Side-Chain Swaps in a Minibinder for a COQ10 START Domain Protein

The target is a bacterial coenzyme Q-binding protein COQ10 START domain-containing protein.

Target sequence: MGRTHLLERKQTLAAPLEKVFAFFSDASNLEAITPPSLHFQIVTPLPIVMQEGTLIDYRLRLLGVPFSWKTRIDCYEPPVKFVDRQVSGPYDVWRHTHTFAATPEGVEMIDRVEYRLPWSILGDLAHAVYVRRTLEQIFDYRQQTTARLLQETTDRNEWPRLA

Starting binder: DDEEELRRIALRELRKGFRQLERLMRELRRHRRRRRNRKRKRGEDDDEEDEEMEQQLENKIRMQYLILVLNLELLMRASSSSSRRRRRRRRRR

Co-folded model of the target and the binder:
């Protein structure tokens, strides 16, 4: 059994808490914030009602290799938290926790991903060299794109003043 | 030296990994064969559990393949770098 790895990313977003939560809990936004090179596609018909127990099917490519991925929403606590877990996919374990907290600067969002690759030694070696870097690049793109999209929404609409 | 021992360990793990990949591919072929036989004998469409199991096997095989390719690439980069360093040392002497 391989090691369970942890990736944690923090981002402050200058938008109201409810809007940030709604953005990330809307599955249709997920395609927009995922790097195009992954060829990410939601298979489950849209719109998807987000709640505890919701199942979402995806297709994507990791380093050019195609995968089918099914996740379940294990926890849904608007506007502060939701958790998605891999039911079927490329990992042995994948659990992604999203938390949102209001701050004077906007919203602090934390992505916390617990994951385990199959095949202990070879999986851990691939993680050390390639998988961790690839995940960091995915979240770099996600954070940059999210910031851009939320700013564009703010420029078009008047947001309530941040608390 | 330590570099050579790491290569030996990596090669051993790669051989085990390719054998495991072969076993997974045989399992997928068996699963596909059983599904075809049921469909032919009864004329029934596939059920959801059979399709999910096939997808899980395919995901495992693809992830195994990716991990093996990444480790092969690592081994080849390490070998190339070591050879270049040995050639440079010989030229200085």
């Amino acid at each position: 059994m391989g090691r369970t790895h942890l990736l944690e990313r923090k981002q402050t977003l200058a938008a109201p808490l409810e809007k940030v939560f709604a953005f990330f809990s809307d599955a249709s936004n997920l395609e927009a914030i995922t790097p195009p090179s992954l060829h990410f596609q939601i298979v489950t018909p849209l719109p998807i009602v987000m709640q505890e127990g919701t199942l979402i099917d995806y297709r994507l490519r990791l380093l050019g290799v195609p995968f089918s991925w099914k996740t379940r929403i294990d926890c849904y606590e608007p506007p502060v938290k939701f958790v998605d877990r891999q039911v079927s996919g490329p990992y042995d374990v994948w659990r992604h926790t999203h938390t949102f907290a209001a701050t004077p600067e906007g919203v602090e969002m934390i992505d916390r991903v617990e994951y385990r690759l199959p095949w202990s030694i070879l999986g851990d070696l691939a993680h050390a060299v390639y998988v961790r870097r690839t995940l960091e690049q995915i979240f770099d793109y996600r954070q940059q794109t999210t910031a851009r999209l939320l700013q564009e929404t703010t420029d078009r609409n008047e947001w309530p003043r941040l608390a | 030296d330590d570099e050579e021992e790491l290569r030996r360990i990596a090669l051993r793990e790669l051989r085990k990994g390719f054998r495991q990949l072969e076993r997974l591919m045989r399992e997928l072929r068996r699963h596909r064969r059983r599904r075809r036989n049921r469909k032919r004998k009864r004329g029934e469409d596939d059920d959801e559990e059979d399709e999910e199991m096939e997808q899980q096997l395919e995901n495992k095989i693809r992830m195994q393949y990716l991990i093996l390719v990444l480790n092969l690439e690592l081994l080849m980069r390490a070998s190339s770098s070591s050879s270049r360093r040995r050639r440079r040392r010989r030229r200085r002497r």

Every structure here is predicted, and every verdict on binding is computed from those models rather than measured.

Problem. Our first reference, the starting binder, has no reliable pose from which to read contacts. True or false: swapping its Arg62 to Gly and Met63 to Ala, in helix 2, would favor binding.

Solution. False; it is predicted to disfavor binding. With neither design reliably placed, contacts cannot say why.

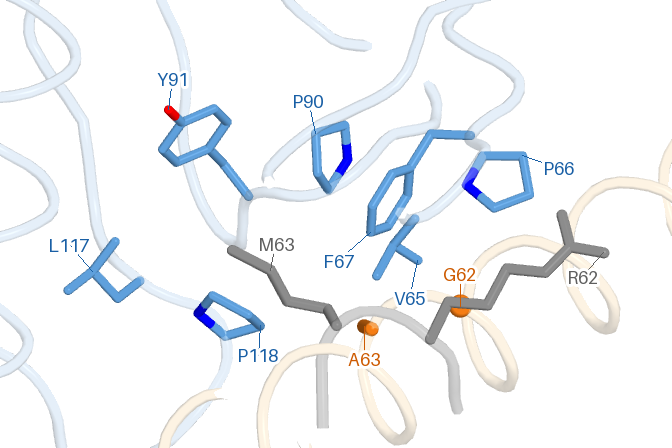
Binder Arg62 to Gly and Met63 to Ala near target Phe67 and Pro90, with old side chains gray, new ones orange and target residues blue. Here and below, any dashes link polar atoms that lie close in one sampled model; some don't hold up in repeat predictions, and the text doesn't count them.

Problem. Is this binder improved by Leu24 to Phe in helix 1, with Leu66 to Gln and Asn71 to Ala in helix 2?

Solution. It appears not; predicted binding worsens, and the pose stays uncertain.

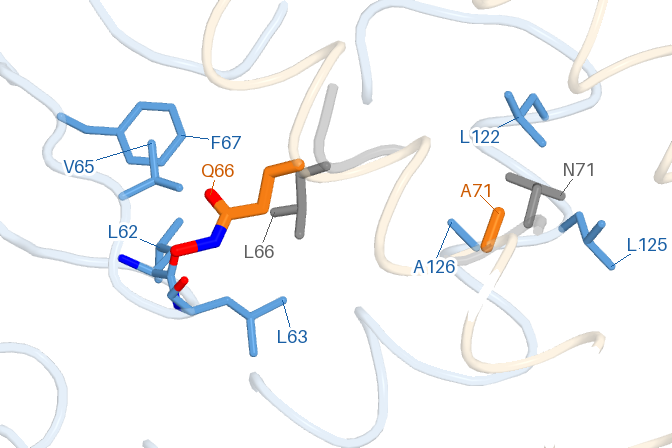
Binder Leu66 to Gln and Asn71 to Ala near target Phe67 and Leu122.

Problem. Do Gln56 to Thr and Leu68 to Gly, in binder helix 2, weaken the interaction?

Solution. Yes, the modelled interaction weakens. No pose emerges to explain it, though glycine may loosen the helix.

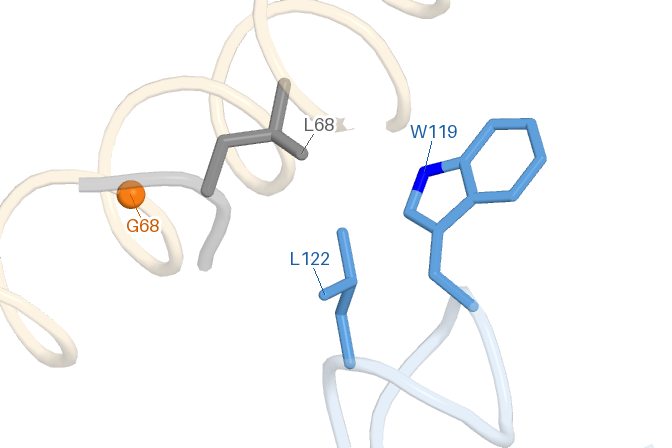
Binder Leu68 to Gly near target Trp119 and Leu122.

Problem. Would the binder bind better or worse after Leu66 to Phe and Leu74 to Tyr in helix 2?

Solution. Neither; binding is expected to be similar. The aromatic pair leaves the pose unresolved, and we keep the reference.

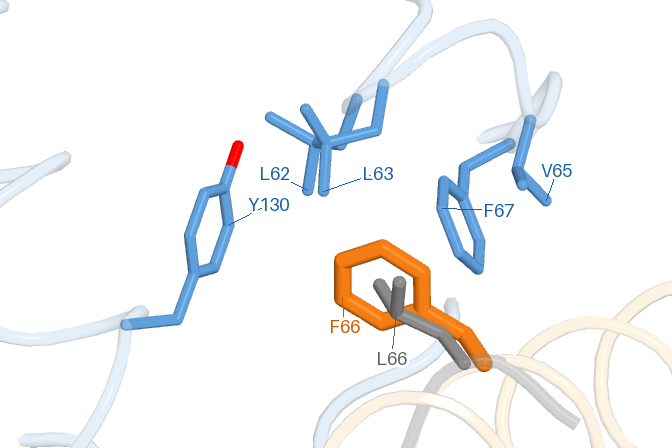
Binder Leu66 to Phe near target Leu63 and Phe67.

Problem. How does binding shift, if at all, with binder Arg62 to Gly and Leu66 to Ile?

Solution. Predicted binding shifts upward, and both swaps enter the reference. A credible pose appears: Ile66 nestles against target Leu62, Leu63, Val65 and Phe67, while Gly62 grazes the last two. Isoleucine may fit this greasy patch, and shedding a bulky charge beside it may help; neither swap is tested alone.

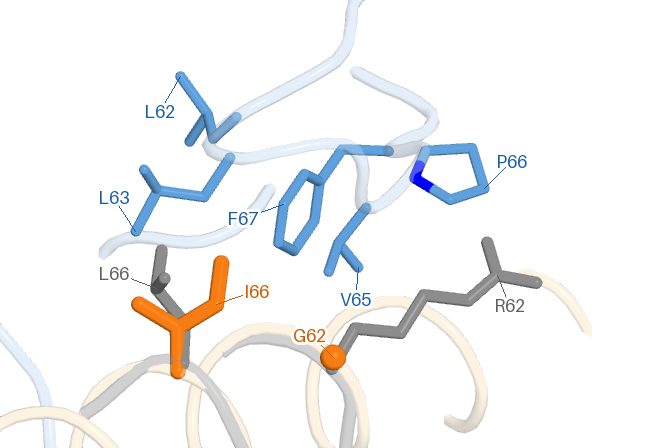
Binder Arg62 to Gly and Leu66 to Ile near target Leu62, Leu63, Val65 and Phe67.

Problem. Binder Leu14 and Asn71 touch target Leu122, with Asn71 hydrogen-bonding to its backbone. Binder Asn59 bonds likewise to target Ser68. With Leu14 to Phe, Asn59 to Glu and Asn71 to Asp, does the binder hold on any differently?

Solution. Yes, its predicted hold is far worse, and the pose is lost. Carboxylates cannot donate hydrogen bonds as asparagine can, which may contribute.

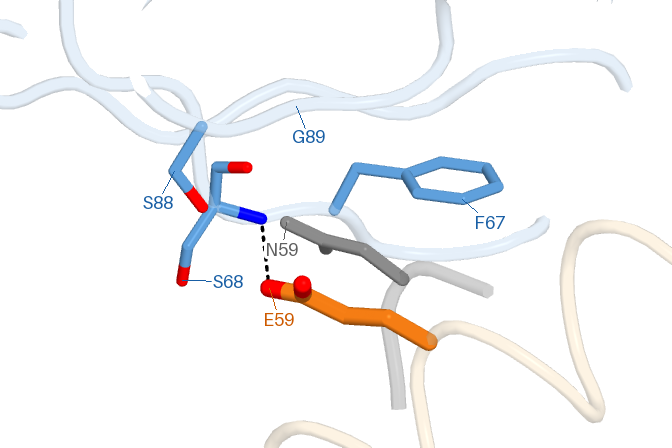
Binder Asn59 to Glu near target Phe67, Ser68 and Gly89.

Problem. Binder Lys16 brushes target Trp119, and binder Ile66 covers the target's Leu62 patch. True or false: Lys16 to Tyr with Ile66 to Ala would favor binding.

Solution. False; computed binding falls sharply, with no dependable pose. Alanine is probably too small for the patch, although the tyrosine may share the blame.

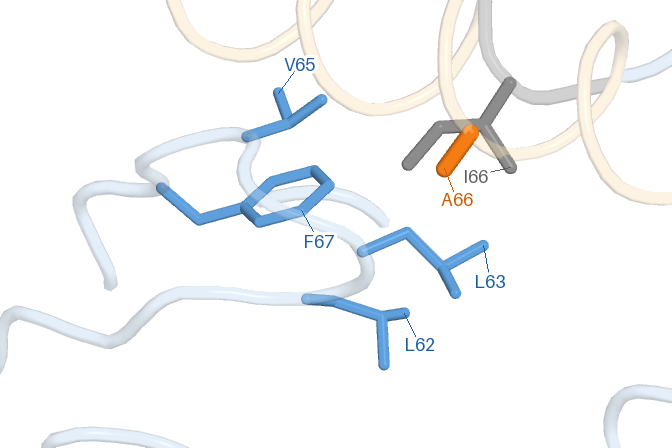
Binder Ile66 to Ala near target Leu62, Leu63, Val65 and Phe67.

Problem. Binder Leu14 rests on target Leu122, and binder Gly62 skims target Val65 and Phe67. Is the design improved by Leu14 to Arg and Gly62 to Met?

Solution. It appears not; predicted binding worsens greatly and placement becomes uncertain. Charge against leucine, or crowding at position 62, could be responsible.

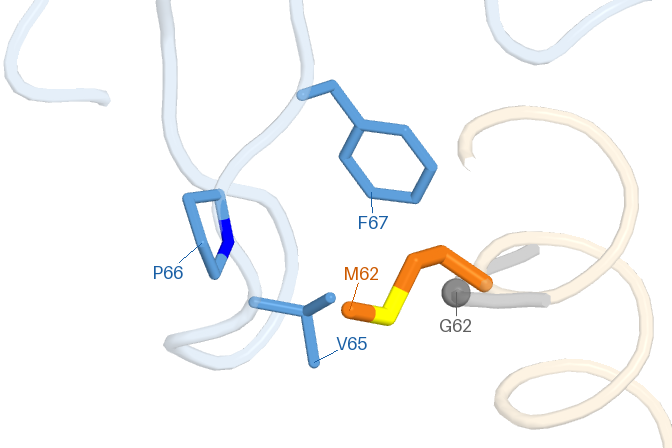
Binder Gly62 to Met near target Val65 and Phe67.

Problem. Binder Gln56 just reaches target Ser88, while binder Asn59 and Gln64 meet target Ser68 and Trp119, respectively. Do Gln56 to His, Asn59 to Asp and Gln64 to Tyr weaken the interaction?

Solution. Yes, the modelled interaction weakens and has no clear pose. Losing the asparagine's backbone hydrogen bond is again one candidate.

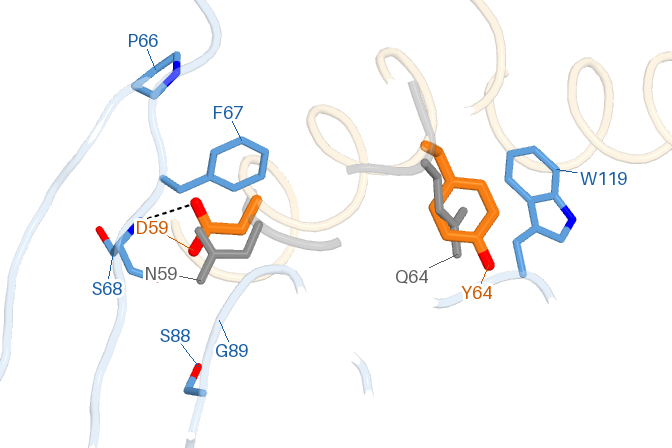
Binder Asn59 to Asp and Gln64 to Tyr near target Ser68 and Trp119.

Problem. Binder Leu68 grazes target Leu122, Leu70 lies against target Leu63 and Tyr130, and Leu74 against target Val129. Would binding be better or worse after Leu68 to Glu, Leu70 to Ile and Leu74 to Met?

Solution. Worse, the prediction says, and the pose is unsettled. Glutamate near a nonpolar surface is a plausible cost, but this step cannot separate the three.

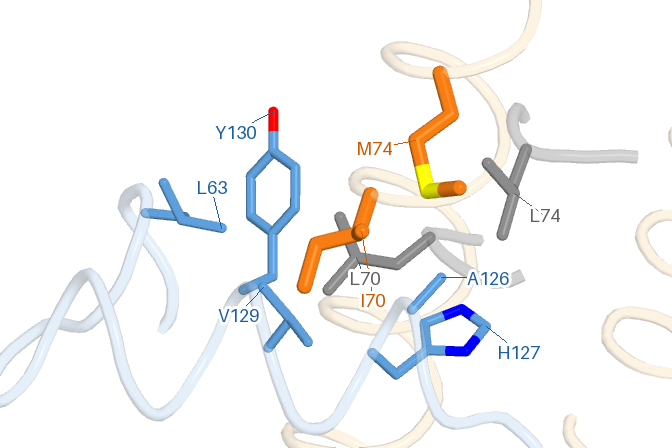
Binder Leu70 to Ile and Leu74 to Met near target Val129 and Tyr130.

Problem. Binder Ala10, in helix 1, has no lasting contact; Leu70 meets target Leu63 and Tyr130, and Leu74 target Val129. How does binding shift, if at all, with Ala10 to Leu, Leu70 to Ile and Leu74 to Val?

Solution. Predicted binding shifts far upward, and all three join the reference. Leu10 reaches target Leu125, Ile70 sits on target Ala126 and Tyr130, and Val74 keeps target Val129. Binder Ile67 also gains target Leu117 and Trp119. Together the swaps seem to seat both helices more snugly against the target's hydrophobic helix. Ile70 appears in the previous step too, so its company evidently matters.

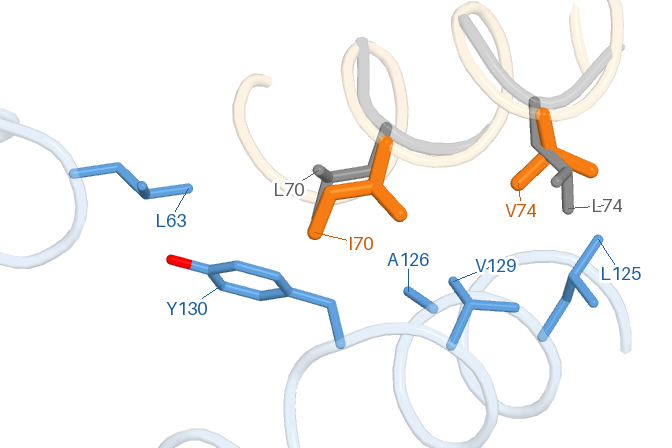
Binder Leu70 to Ile and Leu74 to Val near target Ala126, Val129 and Tyr130.

Problem. Binder Glu13 touches target Ile121 and Leu122; Met63 lies among target Phe67, Pro90, Tyr91, Leu117 and Pro118; Ile66 covers the target's Leu62 patch. With Glu13 to His, Met63 to Leu and Ile66 to Tyr, does the binder hold on differently?

Solution. Yes, it loses much of its predicted hold, along with a definite pose. Branched leucine may not follow methionine's path, and tyrosine may crowd the patch.

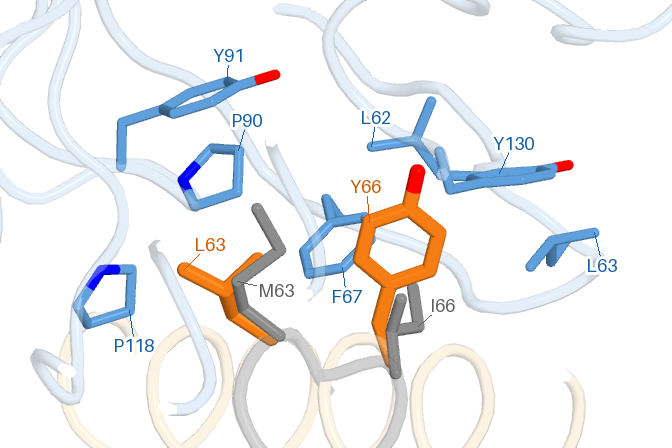
Binder Met63 to Leu and Ile66 to Tyr near target Phe67 and Tyr91.

Problem. Binder Gln20 and Gln64 lean on target Trp119, the former hydrogen-bonding to it, while binder Met63 occupies its pocket. True or false: Gln20 to Val, Met63 to Phe and Gln64 to Val would favor binding.

Solution. False; they are predicted to disfavor it strongly, leaving no trustworthy pose. Extra hydrophobicity apparently cannot replace shape and hydrogen bonding.

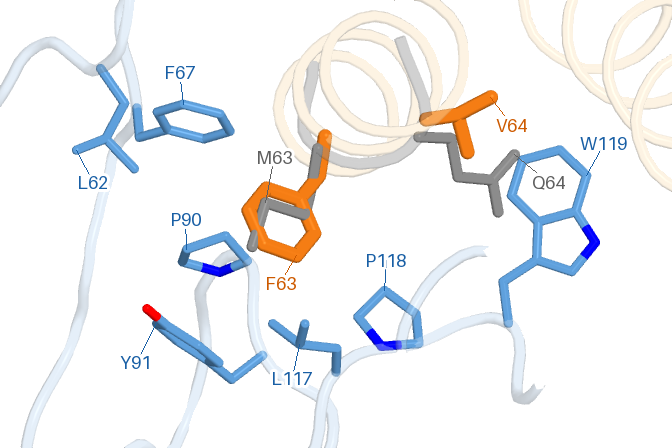
Binder Met63 to Phe and Gln64 to Val near target Pro118 and Trp119.

Problem. Binder Leu14 rests on target Leu122, while Gly43, in a binder loop, has no consistent target contact. Is the design improved by Leu14 to Ile and Gly43 to Ser?

Solution. It appears not; computed binding is far worse. Ile14 scarcely reaches target Leu122, and binder Glu13 loses target Ile121. Moving the side chain's branch probably loosens helix 1's packing, though a loop effect remains possible.

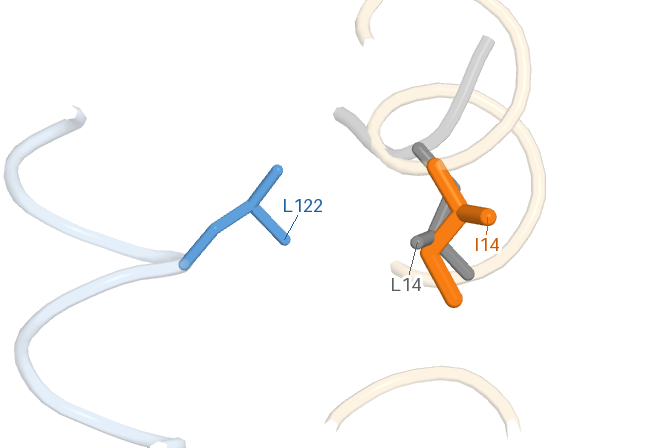
Binder Leu14 to Ile near target Leu122.

Problem. Binder Asn59 bonds to the backbone of target Ser68, and binder Met63 fills the pocket by target Tyr91. Do Asn59 to Asp and Met63 to Arg weaken the interaction?

Solution. Yes, severely in the model, which no longer places the binder reliably. Burying charges at these sites is likely costly.

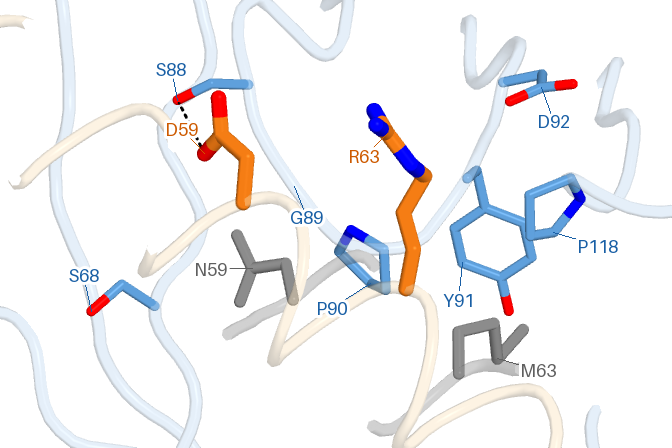
Binder Asn59 to Asp and Met63 to Arg near target Ser68, Pro90 and Tyr91.

Problem. Binder Glu13 touches target Ile121 and Leu122; binder Asn71 meets target Leu125 and bonds to the Leu122 backbone. Would binding be better or worse after Glu13 to Leu and Asn71 to Met?

Solution. Worse, by prediction. Leu13 keeps only target Leu122, and Met71 touches target Leu125 and Ala126 without the hydrogen bond. Binder Tyr65 gains target Val65, but binder Leu10 and Leu14 lose their packing, suggesting that helix 1 shifts.

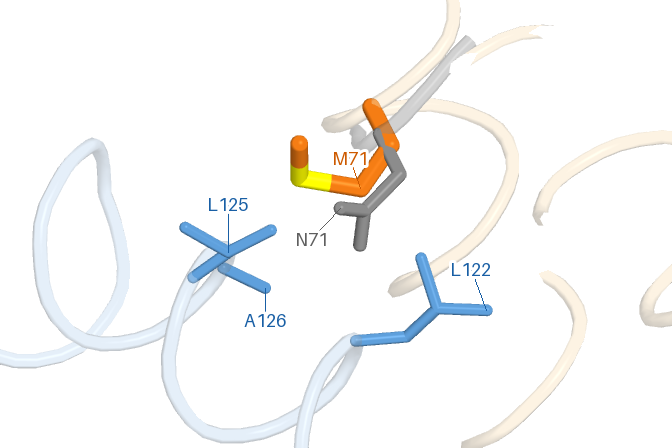
Binder Asn71 to Met near target Leu122, Leu125 and Ala126.

Problem. Binder Arg7, in helix 1, makes no regular contact, while Met63 spans the pocket from target Phe67 to Pro118. How does binding shift, if at all, with Arg7 to Ile and Met63 to Ala?

Solution. Predicted binding shifts steeply downward. Ile7 finds no partner, and Ala63 retains only target Pro90. Binder Tyr65 gains target Val65, but binder Ile67 and Asn71 lose target Leu117 and Leu125, respectively. The emptied pocket is the likelier cause, though it is not isolated.

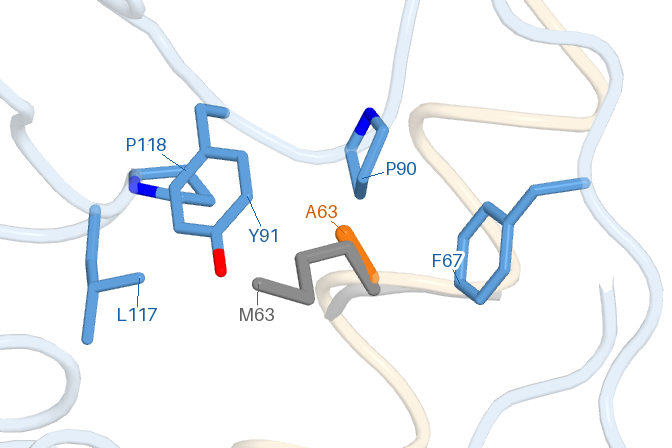
Binder Met63 to Ala near target Phe67, Pro90, Tyr91, Leu117 and Pro118.

The best design carries Ala10 to Leu, Arg62 to Gly, Leu66 to Ile, Leu70 to Ile and Leu74 to Val, and is predicted to bind far better than the start.

Final binder: DDEEELRRILLRELRKGFRQLERLMRELRRHRRRRRNRKRKRGEDDDEEDEEMEQQLENKIGMQYIILVINLEVLMRASSSSSRRRRRRRRRR

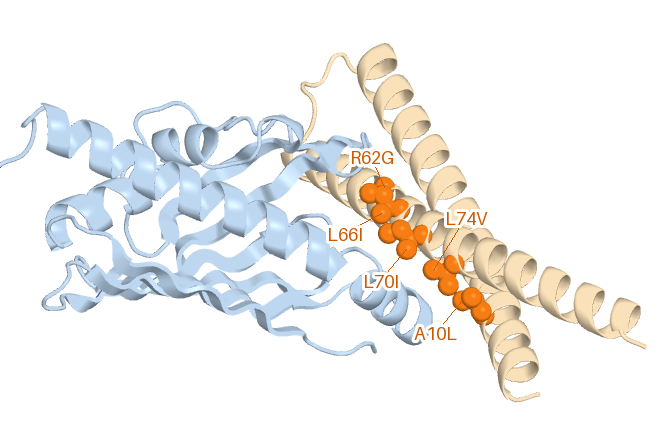
The final complex, target pale blue and binder pale orange, with side chains that differ from the start as orange spheres.

What does this target want? The predictions favor closely fitted nonpolar side chains along binder helix 2: flexible Met63 in the pocket by target Tyr91, Ile66 on the target's Leu62 patch with little Gly62 alongside, and Ile67, Ile70 and Val74 along the target's stretch from Leu117 to Tyr130. Helix 1 adds Leu10 and Leu14 against target Leu125 and Leu122, and Glu13 against target Ile121.

They also favor neutral amides for hydrogen bonding: binder Asn59 and Asn71 to the backbones of target Ser68 and Leu122, and binder Gln20 to target Trp119. Judging from combined swaps, they discourage acids at binder positions 59 and 71, alanine or tyrosine at 66, and replacing Met63 or Leu14, even with close chemical relatives.